Fitting an antibody Fv to a helical site on a cytoplasmic protein

The site on this target, a cytoplasmic protein or one domain of it, sets leucine, isoleucine, methionine and phenylalanine beside glutamates and other polar residues. A binder must cover the nonpolar surface without leaving those polar groups cut off from both water and hydrogen-bond partners. All structures and binding effects described here are computed, and none is measured.

Target: MKKILLVAFQGQPMCFIHVLLNGLELKTAGHECKIIIEGEATTLIPEIIKESHFLHGLYNQVKEAGLIEGVCKACSMKMQVFEQIEKTGLPLLDDMSGHPGMVKYIEKGFEIVNF

Starting Fv: VH: QVQLVQSGAEVKKPGASVKVSCKASGYTFSRYTINWVRQAPGQGLEWMGEILFRYDFKYYDEKFQGRVTMTRDTSISTAYMELSRLRSDDTAVYYCARGYFLENTGLEYWGQGTTVTVSS VL: DIQMTQSPSFLSASVGDRVTITCRASQSFSNNLAWYQQKPEKAPKRLIYKASTLTSGVPSRFSGSGSGTEFTLTISSLQPEDFATYYCQQKDDLALTFGQGTKLEIK

Predicted starting complex, target first:
Amino acid sequence: MKKILLVAFQGQPMCFIHVLLNGLELKTAGHECKIIIEGEATTLIPEIIKESHFLHGLYNQVKEAGLIEGVCKACSMKMQVFEQIEKTGLPLLDDMSGHPGMVKYIEKGFEIVNF
Amino acid sequence: QVQLVQSGAEVKKPGASVKVSCKASGYTFSRYTINWVRQAPGQGLEWMGEILFRYDFKYYDEKFQGRVTMTRDTSISTAYMELSRLRSDDTAVYYCARGYFLENTGLEYWGQGTTVTVSS
Amino acid sequence: DIQMTQSPSFLSASVGDRVTITCRASQSFSNNLAWYQQKPEKAPKRLIYKASTLTSGVPSRFSGSGSGTEFTLTISSLQPEDFATYYCQQKDDLALTFGQGTKLEIK
């Protein structure tokens, strides 16, 4: 069993779809997977939660599978989506000066893959 | 080995809907897609959209947005394409074809086609 | 979306001839181009994928080449069973586009 942390940084939906698919595939293969949403990728969340968005179904499958560790709080503020993300109930991660820290995942044996 | 079998021919009136099925058999990878492609008489191939079989992902060509719905039932290895508010220019052979999402290697496996005739 | 234009639209040739069909993209993309053969009343058959890789079971007289915006399908020695319509196909992320087709008639 592997432990994989997927970090979504890019604001392009076609980059984000790979994070969603790999998350589901890792879980199906019996690996531990966590997803962190940072940077410009935070701007995707307010759109993806709408039923009309083409990633909505995949996103909900990932969310229902419990794979979303959280969203960078500082990034969501900088990208001006903080209030929309706060309403989603997703964890807002801020343990490293408003950003999610990576050291705790490394110490737990996670391999980190950036998208 | 891999086989795609489609439902039989349909005759519909304008304004109705049609739902075509596509049953897959053989070995299945988790990332395969079912694509829907139609061909009007004497015309070329027209892609309508795709559905990822294992996961909830669908993408429709822009000209069919609002009229096409693609679904699947993984328990019986079957994909569906429904086209609503039919017009006479929707008369075509409708194919399902299997591809792979991560790499565009084209559409290797095709169903036999389903003829849909829309006439008053 | 990337538009695909095939040339020629019609081609008449003799058994044994070398024929070339060209597919031109409206903008550059990866080498993820496929070629299909379709005979009357039949589903298309994939001949080539990734521009130059032959599908298993396809005769070696078929070959593909090209990159960027221009791709070719070549039949090195035309056989009677090669009478068909040929399509190229690309996929730009999610949108999939076919060329308009080339009808090959055998003299």

Numbering runs sequentially along each chain. Binder residues carry the prefix VH or VL, and unprefixed residues belong to the target. Each round modifies the current lead, initially the starting Fv.

Round 1. VL D93I replaces a CDR-L3 aspartate that rests against the target's M14. Predicted affinity falls, and the starting design stays. The variant cannot be placed reliably on the target, so no contacts explain why a nonpolar residue fares worse beside methionine.

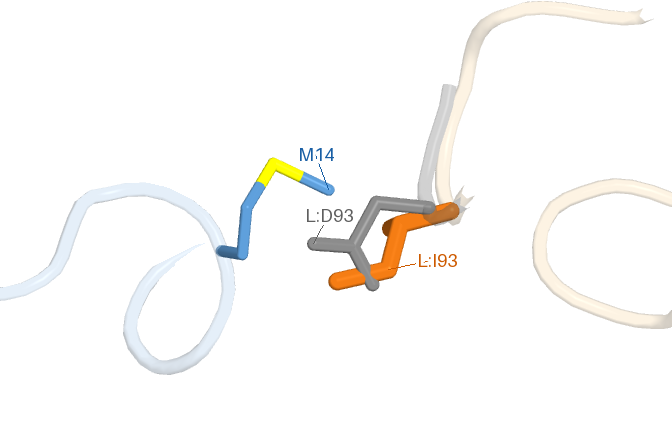
VL D93I beside target M14, with the old side chain gray, the new one orange and the target blue. Dashes in these pictures mark polar contacts in a single prediction; the text follows the consensus of the predictions, so the two can differ.

Round 2. VH D56R changes a CDR-H2 aspartate that lies against G57 and makes backbone hydrogen bonds with L58 and Q61. Predicted binding is improved, and the variant becomes the current lead. Arginine keeps those contacts, packs against Q61 and forms a salt bridge with E64. Its length and positive charge probably let it use an acidic partner that aspartate would repel.

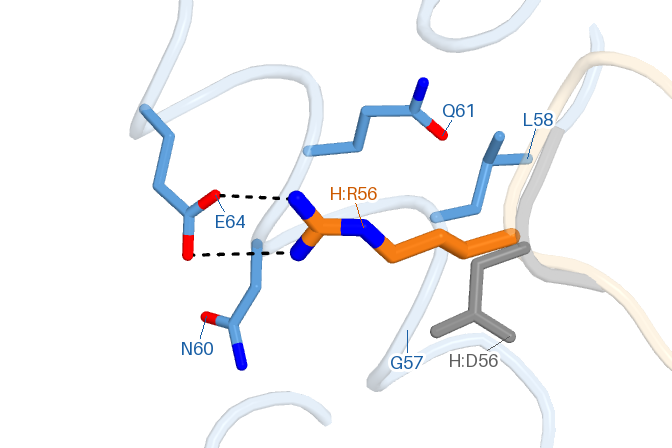
VH D56R with target G57, L58, N60, Q61 and E64.

Round 3. VL L94D puts aspartate in place of a leucine that touches M14 and F54. The variant is a far poorer predicted binder and is dropped. No dependable pose emerges, but a carboxylate would plausibly be costly to bury against these two nonpolar loop residues.

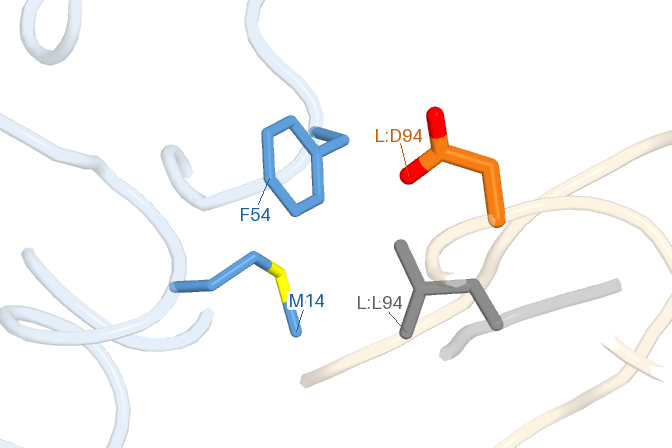
VL L94D with target M14 and F54.

Round 4. VH F101I exchanges a CDR-H3 ring that contacts I17 and L21 for a smaller, branched side chain. Predicted affinity rises, and the substitution is carried forward. Isoleucine touches only L21, while VH L102 picks up I17 and VH Y55 gains a hydrogen bond to T28. The reduced bulk may let neighboring residues settle more closely against the helix.

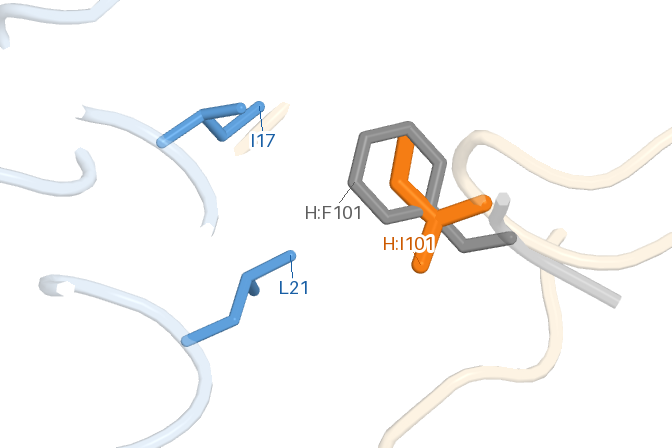
VH F101I with target I17 and L21.

Round 5. VH Y55M replaces a CDR-H2 tyrosine that lies against L24, E25 and Q61 and hydrogen-bonds to T28. Predicted binding is essentially unchanged, and the lead keeps tyrosine. Methionine contacts L21, L24, E25 and L58, and VH R31 gains a hydrogen bond to N22. These gains may offset the lost contacts with T28 and Q61.

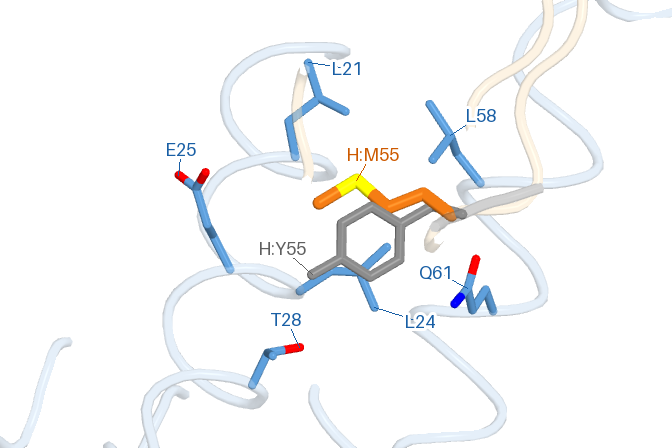
VH Y55M with target L21, L24, E25, T28, L58 and Q61.

Round 6. VH E103P alters a CDR-H3 glutamate with no lasting target contact. The variant underperforms severely in silico and is set aside. Proline makes no stable contact either, and VH Y59 loses its packing against F54. Proline restricts the backbone and removes an amide hydrogen, so it may distort the loop that presents VH I101 and VH L102.

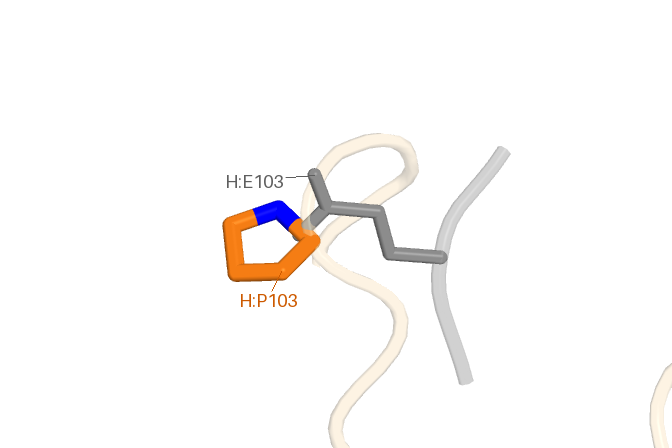
VH E103P, with the old binder laid onto the new pose and no target residue near enough to draw.

Round 7. VH F57I/I101N changes a phenylalanine now touching I17 and F54, together with the isoleucine on L21. Predicted affinity falls steeply, and neither substitution is kept. VH I57 contacts L58 instead, and VH N101 has no steady partner. VH S30 and VH R31 lose their hold on E25, although VH Y55 gains L21 and L58 and VH R54 adds a backbone hydrogen bond to Q61. Lost nonpolar cover and lost bonds to E25 are likely causes, but the two substitutions cannot be judged separately.

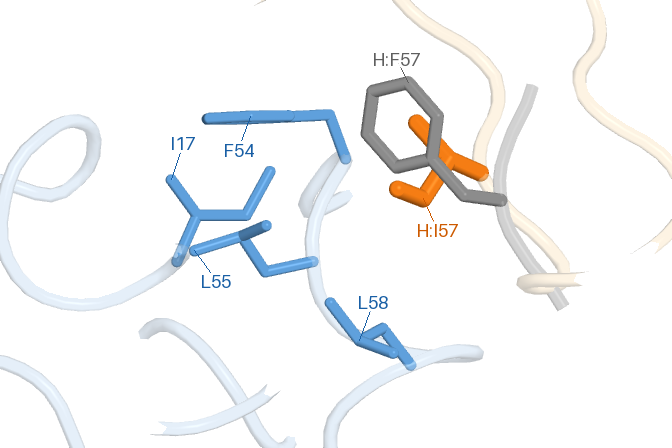
VH F57I with target I17, F54, L55 and L58.

Round 8. VH R31M/Y32D alters CDR-H1, where the arginine lies against L21 and E25 and forms a salt bridge with the latter, while the tyrosine has no persistent contact. The pair outperforms the current lead in silico and replaces it. Methionine retains both packing contacts without the salt bridge, and aspartate finds no steady partner. VH Y55 gains a hydrogen bond to E25, and VH F57 loses I17. Methionine may suit L21 better while VH Y55 helps satisfy the glutamate, though neither substitution can be credited alone.

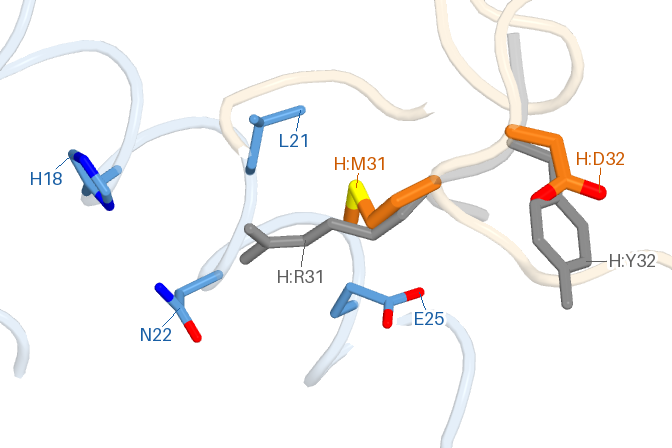
VH R31M/Y32D with target H18, L21, N22 and E25.

Round 9. VH F53L/VL S30G changes one residue in CDR-H2 and one in CDR-L1, neither in regular contact with the target. Predicted binding is reduced, so the lead stands. The new residues also lack stable contacts, leaving the loss unexplained at the interface.

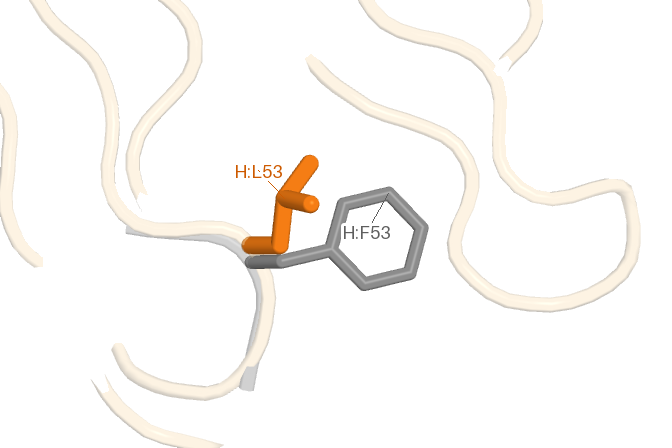
VH F53L, with no target residue close enough to show.

Round 10. VH K58V/I101Y replaces a lysine without a steady target partner and the isoleucine that meets L21. The combination is predicted to weaken binding greatly and is discarded. Valine grazes F54, and tyrosine spans I17 and L21. VH Y55 loses its T28 hydrogen bond and Q61 contact, while VH F57 trades L58 for I17 and L55. This partly reverses round 4, suggesting that a ring at VH 101 displaces its neighbors, but valine may also contribute.

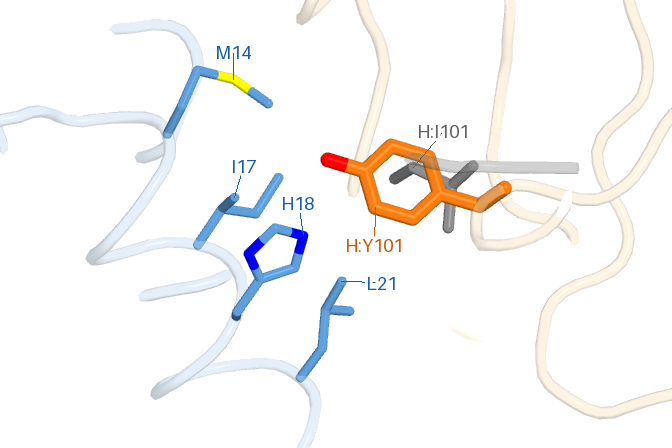
VH I101Y with target M14, I17, H18 and L21.

Round 11. VH Y100N removes a CDR-H3 ring that has no consistent target contact. Predicted affinity holds about level, and the substitution is not adopted. Asparagine likewise finds no partner, though VH I101 now reaches I17. The ring appears to contribute little to recognition.

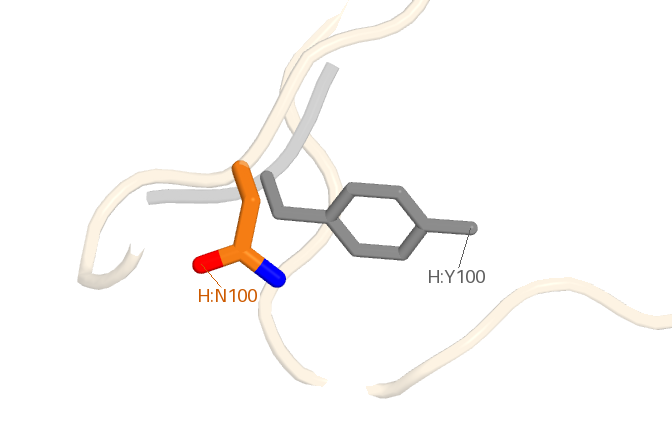
VH Y100N, with no target residue within drawing range.

Round 12. VH Y55P replaces the tyrosine that now packs against L24, E25 and Q61 and hydrogen-bonds to E25 and T28. Predicted binding is sharply reduced, and tyrosine stays. The variant's pose is uncertain. Proline probably cannot span the same surface and may also strain CDR-H2.

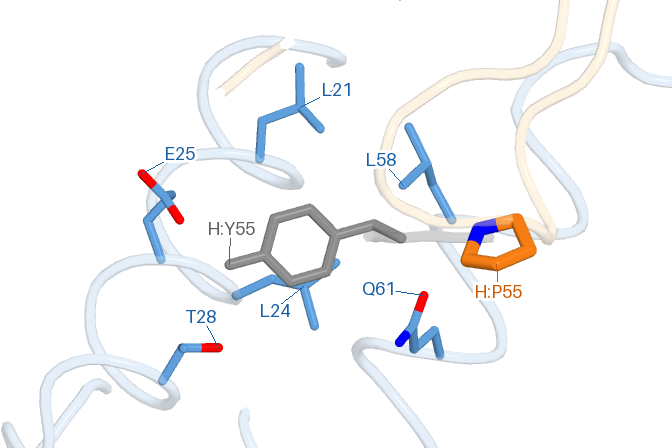
VH Y55P laid onto the earlier design's pose, with target L21, L24, E25, T28, L58 and Q61.

Round 13. VH Y55A cuts the same tyrosine, with its packing and two hydrogen bonds, back to a methyl group. The result is a much poorer predicted binder and is not retained. Alanine only brushes L24, L58 and Q61, while VH F57 loses L58 and VH Y59 loses F54. Since methionine is tolerated in round 5 but alanine and proline are not, the main requirement seems to be a side chain large enough to fill this space.

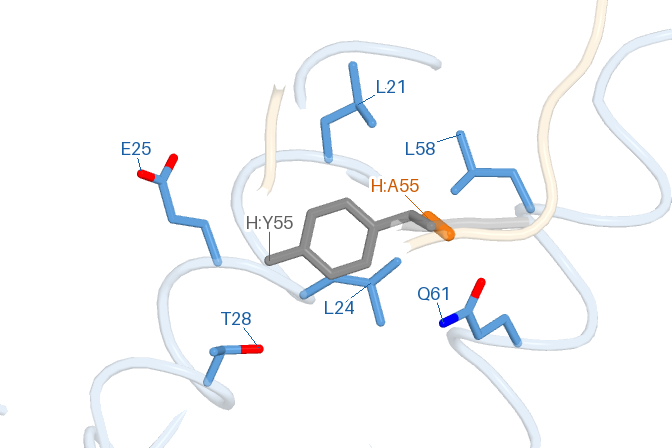
VH Y55A with target L21, L24, E25, T28, L58 and Q61.

Round 14. VH S30F/L102W enlarges a serine hydrogen-bonded to E25 and a leucine lying across I17, H18 and L21. Predicted affinity falls a long way, and the lead is unchanged. Phenylalanine meets T28, and tryptophan keeps H18 and L21 while I17 passes to VH F57. The hydrogen bonds to E25 from both the serine and VH Y55 disappear. Crowding and an unsatisfied carboxylate are plausible causes, with each substitution's share unknown.

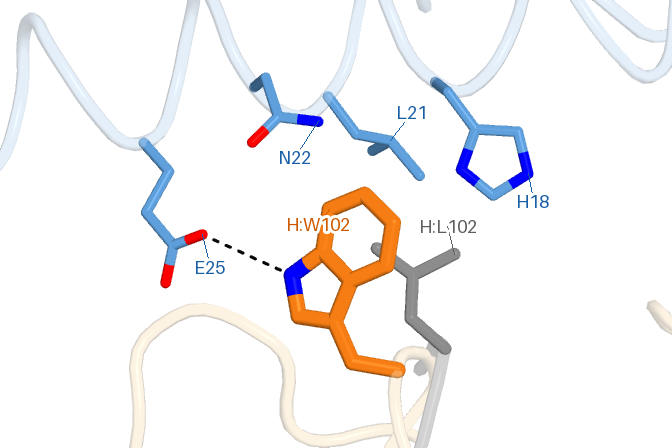
VH L102W, with the old binder laid onto the new pose, beside target H18, L21, N22 and E25.

The best design is the lead from round 8, carrying VH R31M/Y32D/D56R/F101I. It is a far better predicted binder than the starting Fv, and its interface is modelled with confidence.

Final Fv: VH: QVQLVQSGAEVKKPGASVKVSCKASGYTFSMDTINWVRQAPGQGLEWMGEILFRYRFKYYDEKFQGRVTMTRDTSISTAYMELSRLRSDDTAVYYCARGYILENTGLEYWGQGTTVTVSS VL: DIQMTQSPSFLSASVGDRVTITCRASQSFSNNLAWYQQKPEKAPKRLIYKASTLTSGVPSRFSGSGSGTEFTLTISSLQPEDFATYYCQQKDDLALTFGQGTKLEIK

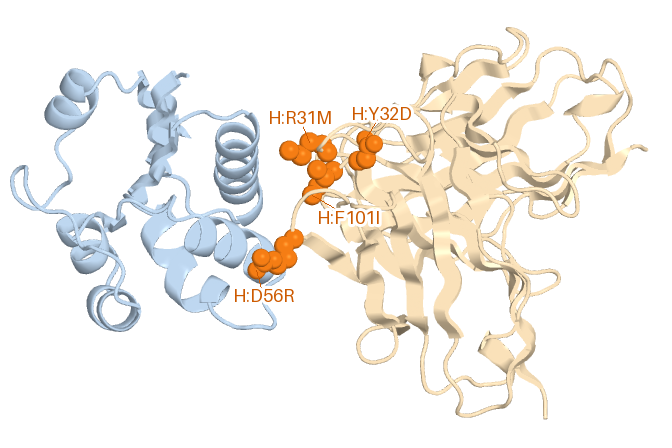
The final complex, with the target pale blue, the binder pale orange and side chains that differ from the start as orange spheres.

The predictions favor a closely fitted nonpolar center with polar partners at its edges. Medium-sized aliphatic side chains at VH 31, 101 and 102 gather around L21, with VH L102 also covering I17 and H18. VH F57, VH Y59 and VL L94 cover F54, and VL D93 joins VL L94 against M14. VH 55 needs a large side chain, with tyrosine and methionine about equal where compared. Among the target's acids, E64 is served by arginine at VH 56, and E25 by the hydroxyls of VH S30 and VH Y55, with no salt bridge required.

The predictions disfavor alanine or proline at VH 55, proline at VH 103, aspartate at VL 94 and isoleucine at VL 93. Isoleucine is preferred to phenylalanine at VH 101. On the weaker evidence of paired substitutions, they also caution against tyrosine or asparagine there, removing the ring at VH 57, and adding bulky rings at VH 30 and 102.